# Designing a Minibinder Against Signal Peptidase I

Trp124 is the landmark of this site: a large aromatic side chain on a helix of the target, with Phe41, Ile43 and Tyr123 also within reach of a binder. The target is signal peptidase I from Alteromonas, an enzyme that cuts signal peptides from exported proteins. Nearby, a target strand running through Arg99 and Val101 offers its backbone for pairing, and a loop from Gly93 to Glu98 mixes aromatic, polar and acidic character.

Target sequence: MSERYDLLFDWQQDRCLNTRVFFVDTWDRELDRNHLMVVDFPIDTGPIRKGDLVIKRVVGMPGEVMTYNSMSIETDTGFQFTSDIRKGAEHIGYTFPERSVLALSNNEYFLAGDLPYSFDSRYWGAINEQHIYGKAYAVF

The binder is a minibinder of 66 residues.

Starting binder sequence: QRFGKPPKFDEEKLKTDPDYREAKEILLKRNEGKYFPPSPTGKSIIVEVKLKNGKWVDLPVIYPKQ

Backbone model:
């Protein structure tokens, strides 16, 4: 059982969620909307390095069509998520398109953080389920 | 910081569709060479670009892979 559970700490100055400590169940990979996913990141992209454990909120489920910009995310199933990441974009000199559309395959998720410096699916797109490390629960 | 290579565009539309050409130039100029970062899946997305005349143009974009 010690190999199943993990405790993760987020001490970065520009955090993407309002929590710094997470309890992780690495045997639970059944993520639903609004759950927190831990991803074992498969590539280097922006500030993320291959092998980093990245925690983000599930906002797009397999098979959904995502419509989004720097301020909001909507799904073809009627879910809406509002989070303004323009500060993070300005900091790195990036301007988001006014509207982007991404169709998720049956094994893909769309992830977002809650805070302005989140570097999430709005930048790098979908995550394949094979890269799920586990389900996180915010502690404090 | 790392935003990868320029996206790929539809070559037939570049030859035949002036609105598509304008949309491409707007997208490329907007970020001054800072395109999408590498994507874990490398999937294409559709980017909607508003032309000077107010018309919306759909612009398929393929994320670079690492």
């Amino acid at each position: 059982m010690s190999e199943r559970y993990d405790l993760l700490f987020d001490w970065q100055q520009d955090r993407c969620l309002n929590t710094r400590v997470f309890f992780v169940d690495t045997w639970d990979r059944e993520l639903d909307r609004n759950h927190l996913m831990v991803v074992d990141f498969p590539i280097d992209t922006g500030p993320i390095r291959k092998g980093d454990l990245v925690i983000k909120r599930v906002v797009g489920m397999p098979g959904e069509v995502m419509t989004y910009n720097s301020m909001s995310i909507e799904t073809d199933t009627g879910f809406q998520f509002t989070s303004d990441i323009r500060k993070g974009a300005e900091h790195i000199g990036y301007t988001f398109p006014e509207r982007s559309v991404l169709a998720l395959s049956n094994n893909e998720y769309f992830l977002a953080g809650d805070l302005p410096y989140s570097f999430d699916s709005r930048y790098w797109g979908a995550i394949n389920e094979q890269h799920i490390y586990g389900k996180a629960y915010a502690v404090f | 910081q790392r935003f990868g290579k320029p996206p790929k565009f539809d070559e037939e539309k570049l030859k035949t569709d002036p609105d598509y050409r304008e949309a491409k130039e707007i997208l490329l100029k907007r970020n001054e060479g800072k395109y999408f970062p590498p994507s874990p899946t490398g999937k294409s997305i559709i980017v909607e670009v508003k032309l000077k005349n107010g018309k919306w143009v759909d612009l398929p974009v393929i994320y670079p892979k690492q």

In the starting model, a proline-rich binder loop, Pro37 to Pro40, covers the area around target Trp124. Binder residues Ile46 and Glu48 pair with the target strand, while Arg30 and Asn31, on the binder's second helix, meet target Thr95. Phe3 packs on target Ile92 and Tyr94.

Structures and outcomes alike are computed, and no experiment has tested them. Each mutant below is compared with the parent, meaning the best design so far.

## P37I/P40M

With P37I/P40M in place, the binder is predicted to underperform the parent, which stays. Both changes sit in the loop over target Trp124. Pro37 packs on target Phe119, Tyr123 and Trp124; Ile37 keeps only Tyr123 and adds Tyr94. Met40 keeps all of Pro40's contacts and adds target Pro42. Nearby, Pro38 loses its backbone hydrogen bond to target Thr45, and Ser39 loses its side-chain bond to the backbone of Trp124. The lost contacts around position 37 may outweigh the gain at 40, though the pair is not separated.

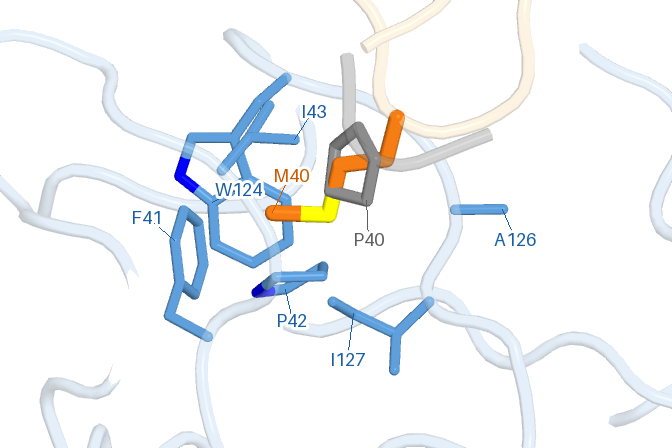
Close-up of P40M, with the old binder side chain in gray, the new one in orange, and target residues including Phe41, Ile43 and Trp124 in blue. Throughout, dashed lines are the polar contacts of just the one model drawn; the text follows the consensus of the predictions, so the two can differ.

## R2S/K34H/K50T

Predicted affinity after R2S/K34H/K50T stands below that of the parent, which is kept. In the parent, these three long, positively charged side chains only graze the target: Arg2 near Gly46, Lys34 near Ile92 to Tyr94, and Lys50 near Glu98. Their replacements make no lasting contact. Binder Asn31 also loses target Tyr94, and binder Trp56 loses Glu98. One plausible reason is weaker positive charge beside a target surface that includes acidic Glu98.

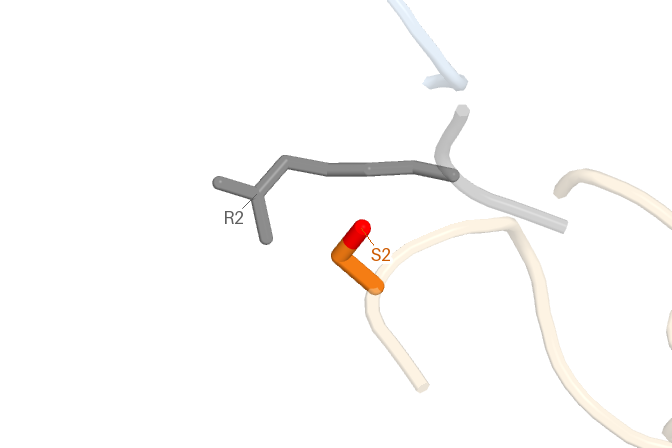
Close-up of R2S, with the old binder laid onto the new pose and no target residue close enough to be drawn.

## I46Y/V47D/Y63I

As for I46Y/V47D/Y63I on this binder, the model expects it to bind the target far more loosely, so the parent remains. Ile46 pairs through its backbone with target Val101, Val47 packs on target Pro97, and Tyr63, in a loop, packs on Trp124. The mutant's placement is too uncertain to compare contacts. Putting a negative charge at 47, where a nonpolar side chain met proline, may contribute, but the three changes cannot be told apart.

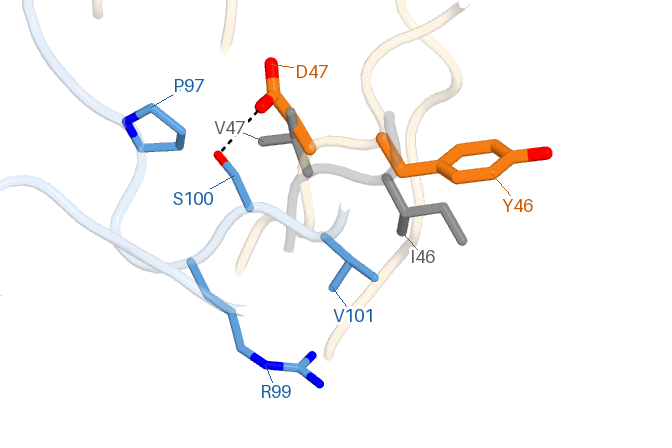
Close-up of V47D and I46Y beside target residues Pro97, Arg99, Ser100 and Val101.

## R30V/I46H

Shown here is the binder carrying R30V/I46H, which is predicted to underperform the parent in binding the target; the parent stays. Val30, on the second helix, still packs on target Thr95, as Arg30 does. His46 keeps the strand's backbone pairing with target Val101. Binder Arg2 even gains a salt bridge with target Asp44. These contacts do not explain the decline, and nothing here shows which change matters more.

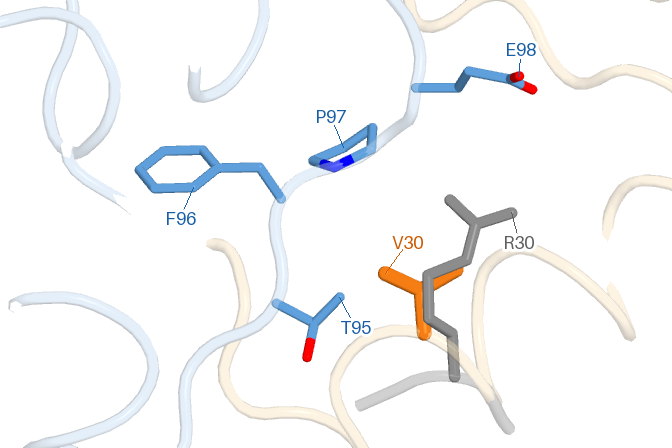
Close-up of R30V beside target residues Thr95, Phe96, Pro97 and Glu98.

## F3S/R30F/P37I

With F3S/R30F/P37I in place, the binder is predicted to underperform the parent, which is retained. Phe3 packs on target Ile92 and Tyr94, Arg30 on Thr95, and Pro37 on Phe119, Tyr123 and Trp124. The new interface is not modelled reliably enough to say what replaces those contacts. Serine is small and polar, so it probably cannot fill the role of phenylalanine at position 3, but the other two changes may share the blame.

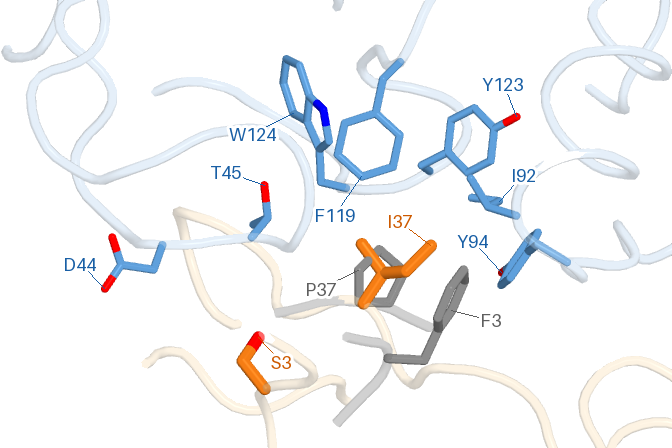
Close-up of P37I and F3S beside target residues including Ile92, Tyr94, Phe119 and Trp124.

## P38R/I46M

Predicted affinity after P38R/I46M stands about level with that of the parent, which is not replaced. Arg38 gives up Pro38's packing on target Thr45 but keeps the backbone hydrogen bond to it. Met46 likewise keeps its backbone pairing with target Val101. Elsewhere, Lys34 gains target Gly93, Pro37 exchanges Phe119 for Tyr94, and Gln66 loses Ile43. The preserved backbone bonds may be why such different side chains cost so little.

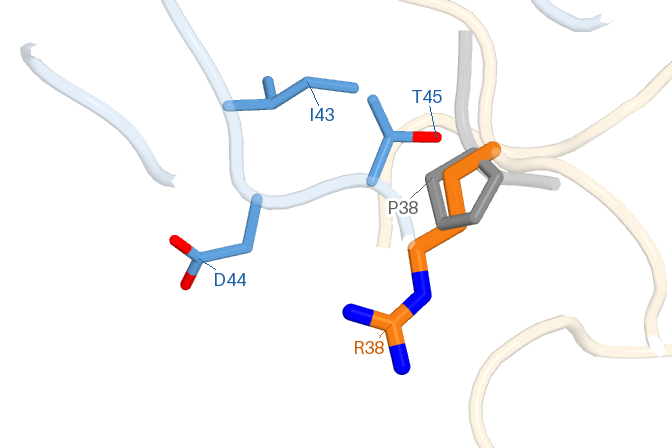
Close-up of P38R beside target residues Ile43, Asp44 and Thr45.

## R2Q/E48D

As for R2Q/E48D on this binder, it is predicted to bind the target more loosely, and the parent stays. Gln2, in the N-terminal loop, now packs on target Gly46, which Arg2 only grazed. Asp48 retains everything Glu48 does with target Arg99: backbone pairing, packing and the salt bridge. Only Gln66's packing on target Ile43 disappears. The contacts explain little; losing Arg2's positive charge near acidic Asp44 is one possibility.

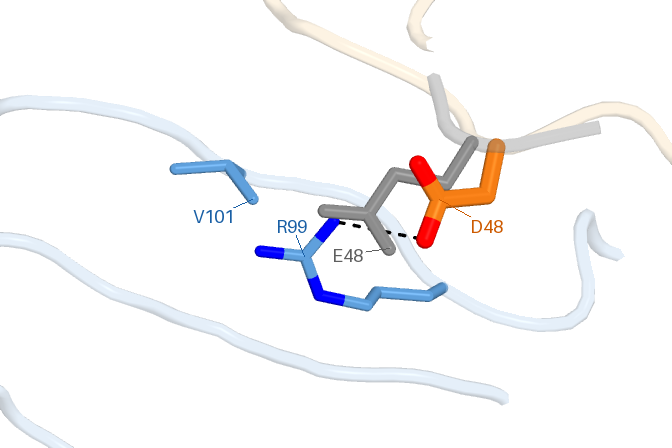
Close-up of E48D beside target residues Arg99 and Val101.

## R30L/F36P/P60N

Shown here is the binder carrying R30L/F36P/P60N, which is predicted to outperform the parent in binding the target. It becomes the new parent. Leu30 still packs on target Thr95. Pro36, in the loop after the helix, packs on target Tyr94, where Phe36 packed on Pro97. Position 60 has no lasting contact before or after. Lys34 gains a side-chain hydrogen bond to the backbone of target Gly93, while Trp56 loses Glu98. Proline against the aromatic ring of Tyr94 is a favorable pairing and may help, but credit belongs to the set.

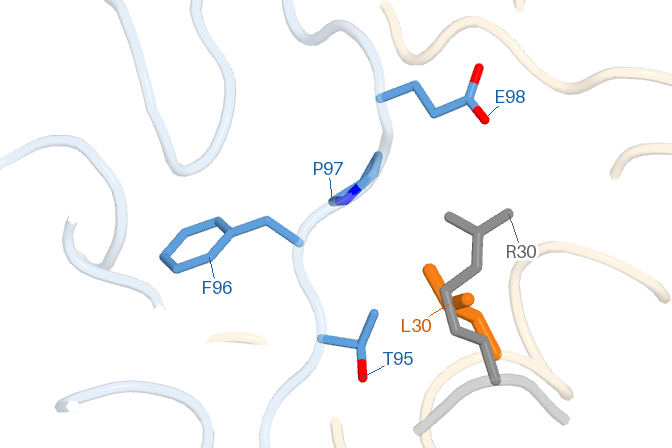
Close-up of R30L beside target residues Thr95, Phe96, Pro97 and Glu98.

## K34Y/S39L

With K34Y/S39L in place, the binder is predicted to underperform the parent, which carries on unchanged. Tyr34 loses Lys34's bond to the backbone of target Gly93 and merely brushes Ile92 and Gly93. Leu39 gains packing on target Phe41, Ile43 and Trp124, and bonds to Trp124 backbone to backbone, where Ser39 used its side chain. Yet Phe3 loses Tyr94, Pro37 loses Phe119, and Pro38 loses its backbone bond to Thr45. The larger leucine may disturb its neighbors, although the loss of charge at 34 is an equally open explanation.

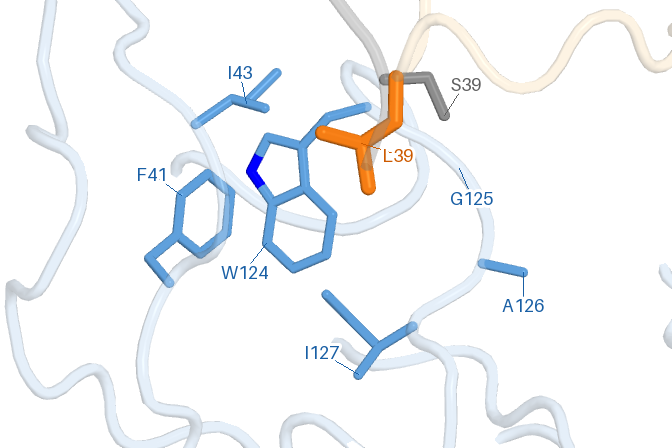
Close-up of S39L beside target residues including Phe41, Ile43, Trp124 and Ile127.

## L30E/S44L

Predicted affinity after L30E/S44L stands far below that of the parent, which is kept. Glu30 hardly reaches target Thr95, on which Leu30 packs. Leu44, in the loop before the binder's first strand, skims target Leu102 much as Ser44 does. Asn31 loses its packing on Thr95, Lys34 its bond to Gly93, and Ile45 its packing on Leu102, while Trp56 regains Glu98. A negative charge at 30 probably suits this patch poorly, with acidic Glu98 in the same target loop, but the role of S44L is unresolved.

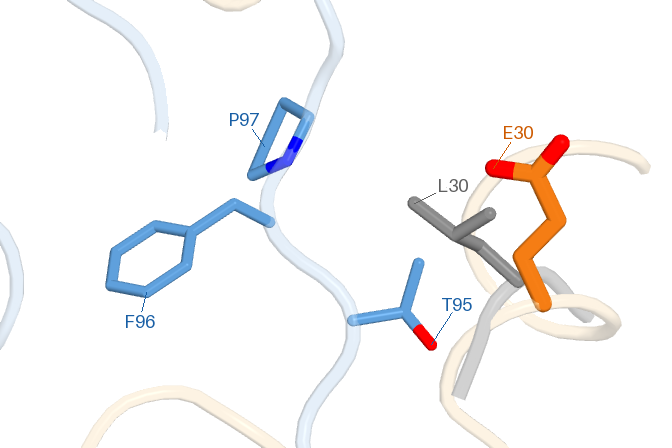
Close-up of L30E beside target residues Thr95, Phe96 and Pro97.

## N31Y/K43D

As for N31Y/K43D on this binder, it is predicted to bind the target far more loosely, so the parent stays. Asn31 packs on target Tyr94 and Thr95, and its side chain bonds to Thr95's backbone. Lys43 has no lasting contact in this parent, although in the starting model it forms a salt bridge with target Glu108. No dependable pose exists for the mutant. Aspartate at 43 may repel Glu108, but this pair alone cannot say whether Tyr31 helps or harms.

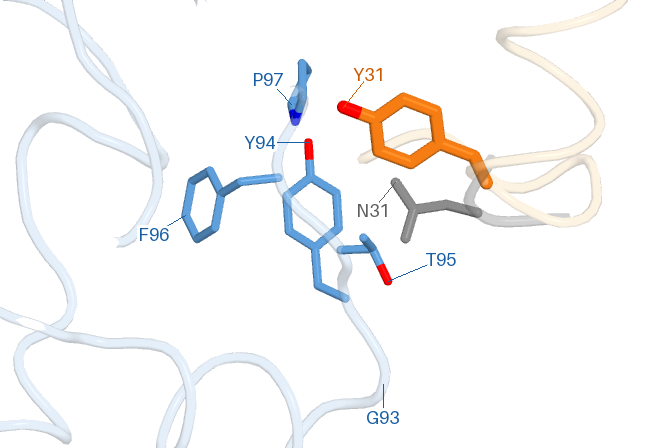
Close-up of N31Y, laid onto the earlier design's pose, beside target residues including Tyr94, Thr95 and Pro97.

## P6E/K34R

Shown here is the binder carrying P6E/K34R, which is predicted to outperform the parent in binding the target. It becomes the new parent. Position 6, in the N-terminal loop, has no lasting target contact with either residue. Arg34 keeps the positive charge but gives up Lys34's bond to the backbone of target Gly93, only grazing Gly93 and Tyr94. Phe3 loses its packing on Tyr94. The contacts therefore do not explain the improvement, and the two changes share the credit.

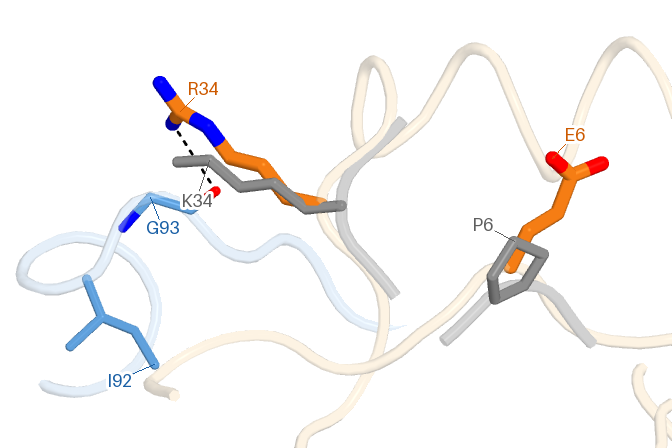
Close-up of K34R and P6E beside target residues Ile92 and Gly93.

## L30F/S44M

With L30F/S44M in place, the binder is predicted to fall far short of the parent, which remains. Phe30 packs on target Thr95 just as Leu30 does, and Met44 touches Leu102 as lightly as Ser44. Arg34 gains packing on target Gly93, and Lys43 gains Leu102. Nothing in these contacts accounts for so large a drop. Nor can the two positions be separated, since 44 has changed only alongside 30.

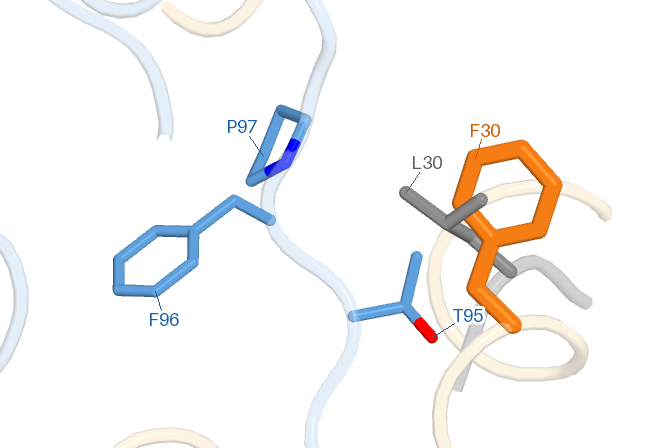
Close-up of L30F beside target residues Thr95, Phe96 and Pro97.

## N31Y/I45P

Predicted affinity after N31Y/I45P stands above that of the parent, and this mutant takes its place. Tyr31 packs on target Tyr94 and Pro97, giving up Asn31's packing on Thr95 and its bond to that residue's backbone. Pro45 still packs on target Leu102, as Ile45 does. At the N-terminus, Gln1 gains Gly46 and Pro47, and Arg2 gains Asp44. An aromatic ring suits a surface of tyrosine and proline, which may help, though I45P came with it. The same N31Y fares badly beside K43D, so its company matters.

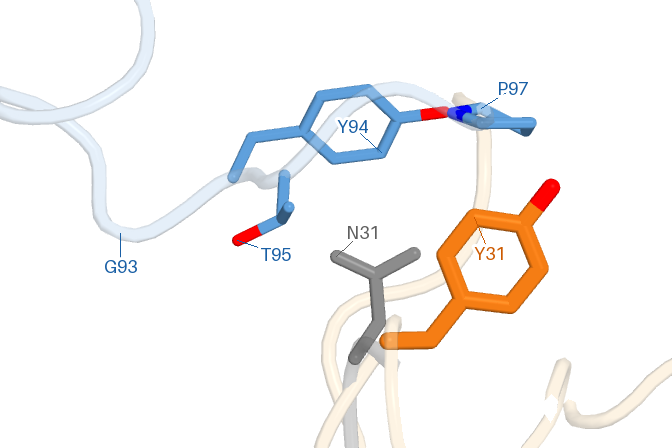
Close-up of N31Y beside target residues Gly93, Tyr94, Thr95 and Pro97.

## F3E/Y31M

As for F3E/Y31M on this binder, it is predicted to bind the target far more loosely, and the parent stays. Phe3 packs on target Gly46, Ile92, Tyr94 and Phe119; Glu3 has no lasting contact. Met31 likewise loses Tyr31's packing on Tyr94 and Pro97. The damage spreads: Gln1 loses Gly46 and Pro47, and Pro37 loses Trp124. A charged side chain is probably a poor substitute for phenylalanine in this largely nonpolar setting, though both changes remove contacts.

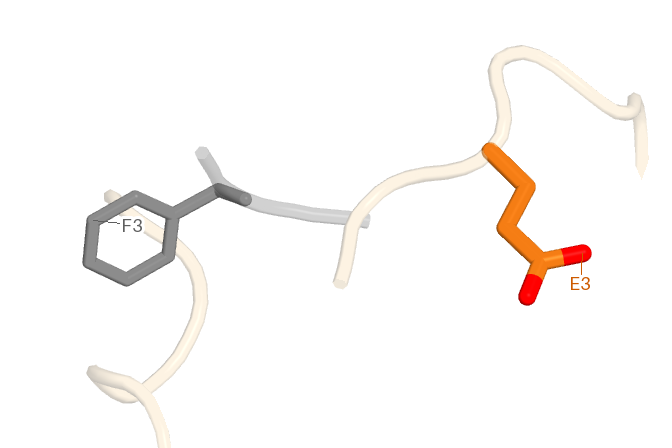
Close-up of F3E, with the old binder laid onto the new pose and no target residue close enough to be drawn.

## Q1F/L30R/E48D

Shown here is the binder carrying Q1F/L30R/E48D, which is predicted to underperform the parent in binding the target; the parent is kept. Phe1 retains target Gly46 and Pro47 and adds Ile92 and Phe119. Arg30 keeps Thr95 but trades Pro97 for Glu98. Asp48 preserves the pairing and salt bridge with Arg99 but loses packing on Val101. Arg34 regains a side-chain bond to Gly93's backbone and loses Tyr94, while Pro37 loses Trp124. Asp48's shorter side chain may cost some packing, but the gains elsewhere leave the overall decline largely unexplained.

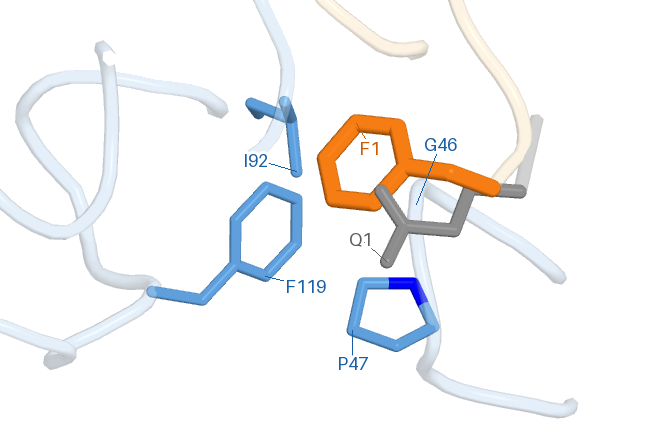
Close-up of Q1F beside target residues Gly46, Pro47, Ile92 and Phe119.

## The best design

The best design overall is the N31Y/I45P mutant, which also carries R30L/F36P/P60N and P6E/K34R. It is predicted to bind far better than the starting binder.

Final binder sequence: QRFGKEPKFDEEKLKTDPDYREAKEILLKLYEGRYPPPSPTGKSPIVEVKLKNGKWVDLNVIYPKQ

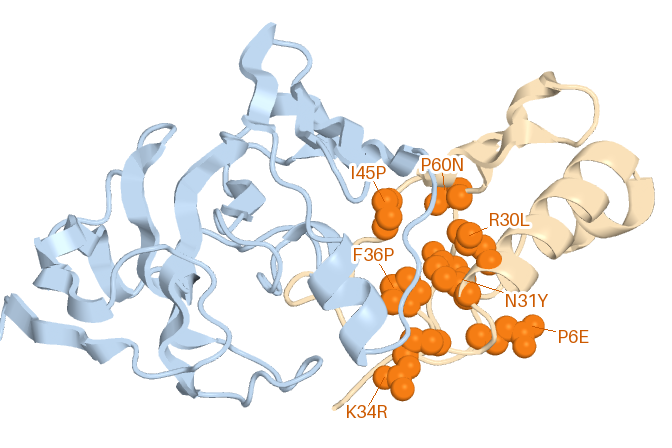
The whole final complex, with the target in pale blue, the binder in pale orange, and side chains that differ from the start shown as orange spheres.

## What this target wants from a binder

The predictions favor a nonpolar, partly aromatic surface against target Ile92, Tyr94, Pro97 and Phe119. Phe3 is central: serine and glutamate there both appear in weaker mutants, though never alone. Tyrosine at 31 and proline at 36 belong to improved sets, and Leu30 is the best-supported choice at its position. Valine, phenylalanine, glutamate and a return to arginine at 30 all accompany losses.

Around target Trp124, the models favor keeping Pro37, Ser39 and Pro40. Isoleucine at 37 accompanies two declines, and extra packing from Met40 or Leu39 does not rescue its mutant. Position 38 looks more tolerant, provided its backbone bond to Thr45 survives.

Along the target strand, backbone pairing by residues 46 and 48 is worth preserving, as is Glu48's salt bridge with Arg99. Aspartate keeps that bridge, yet both mutants containing it are predicted to be weaker. Pairing alone is not enough, as the I46H set shows.

Charge matters too. A positive side chain at 34 looks preferable to histidine or tyrosine, and keeping Arg2 and Lys43 near acidic Asp44 and Glu108 is prudent. The clearest caution is against new negative charge at the interface: every set placing it at 3, 30, 43 or 47 is predicted to be far weaker. Since those changes always came in company, each is a strong suspicion rather than an isolated effect.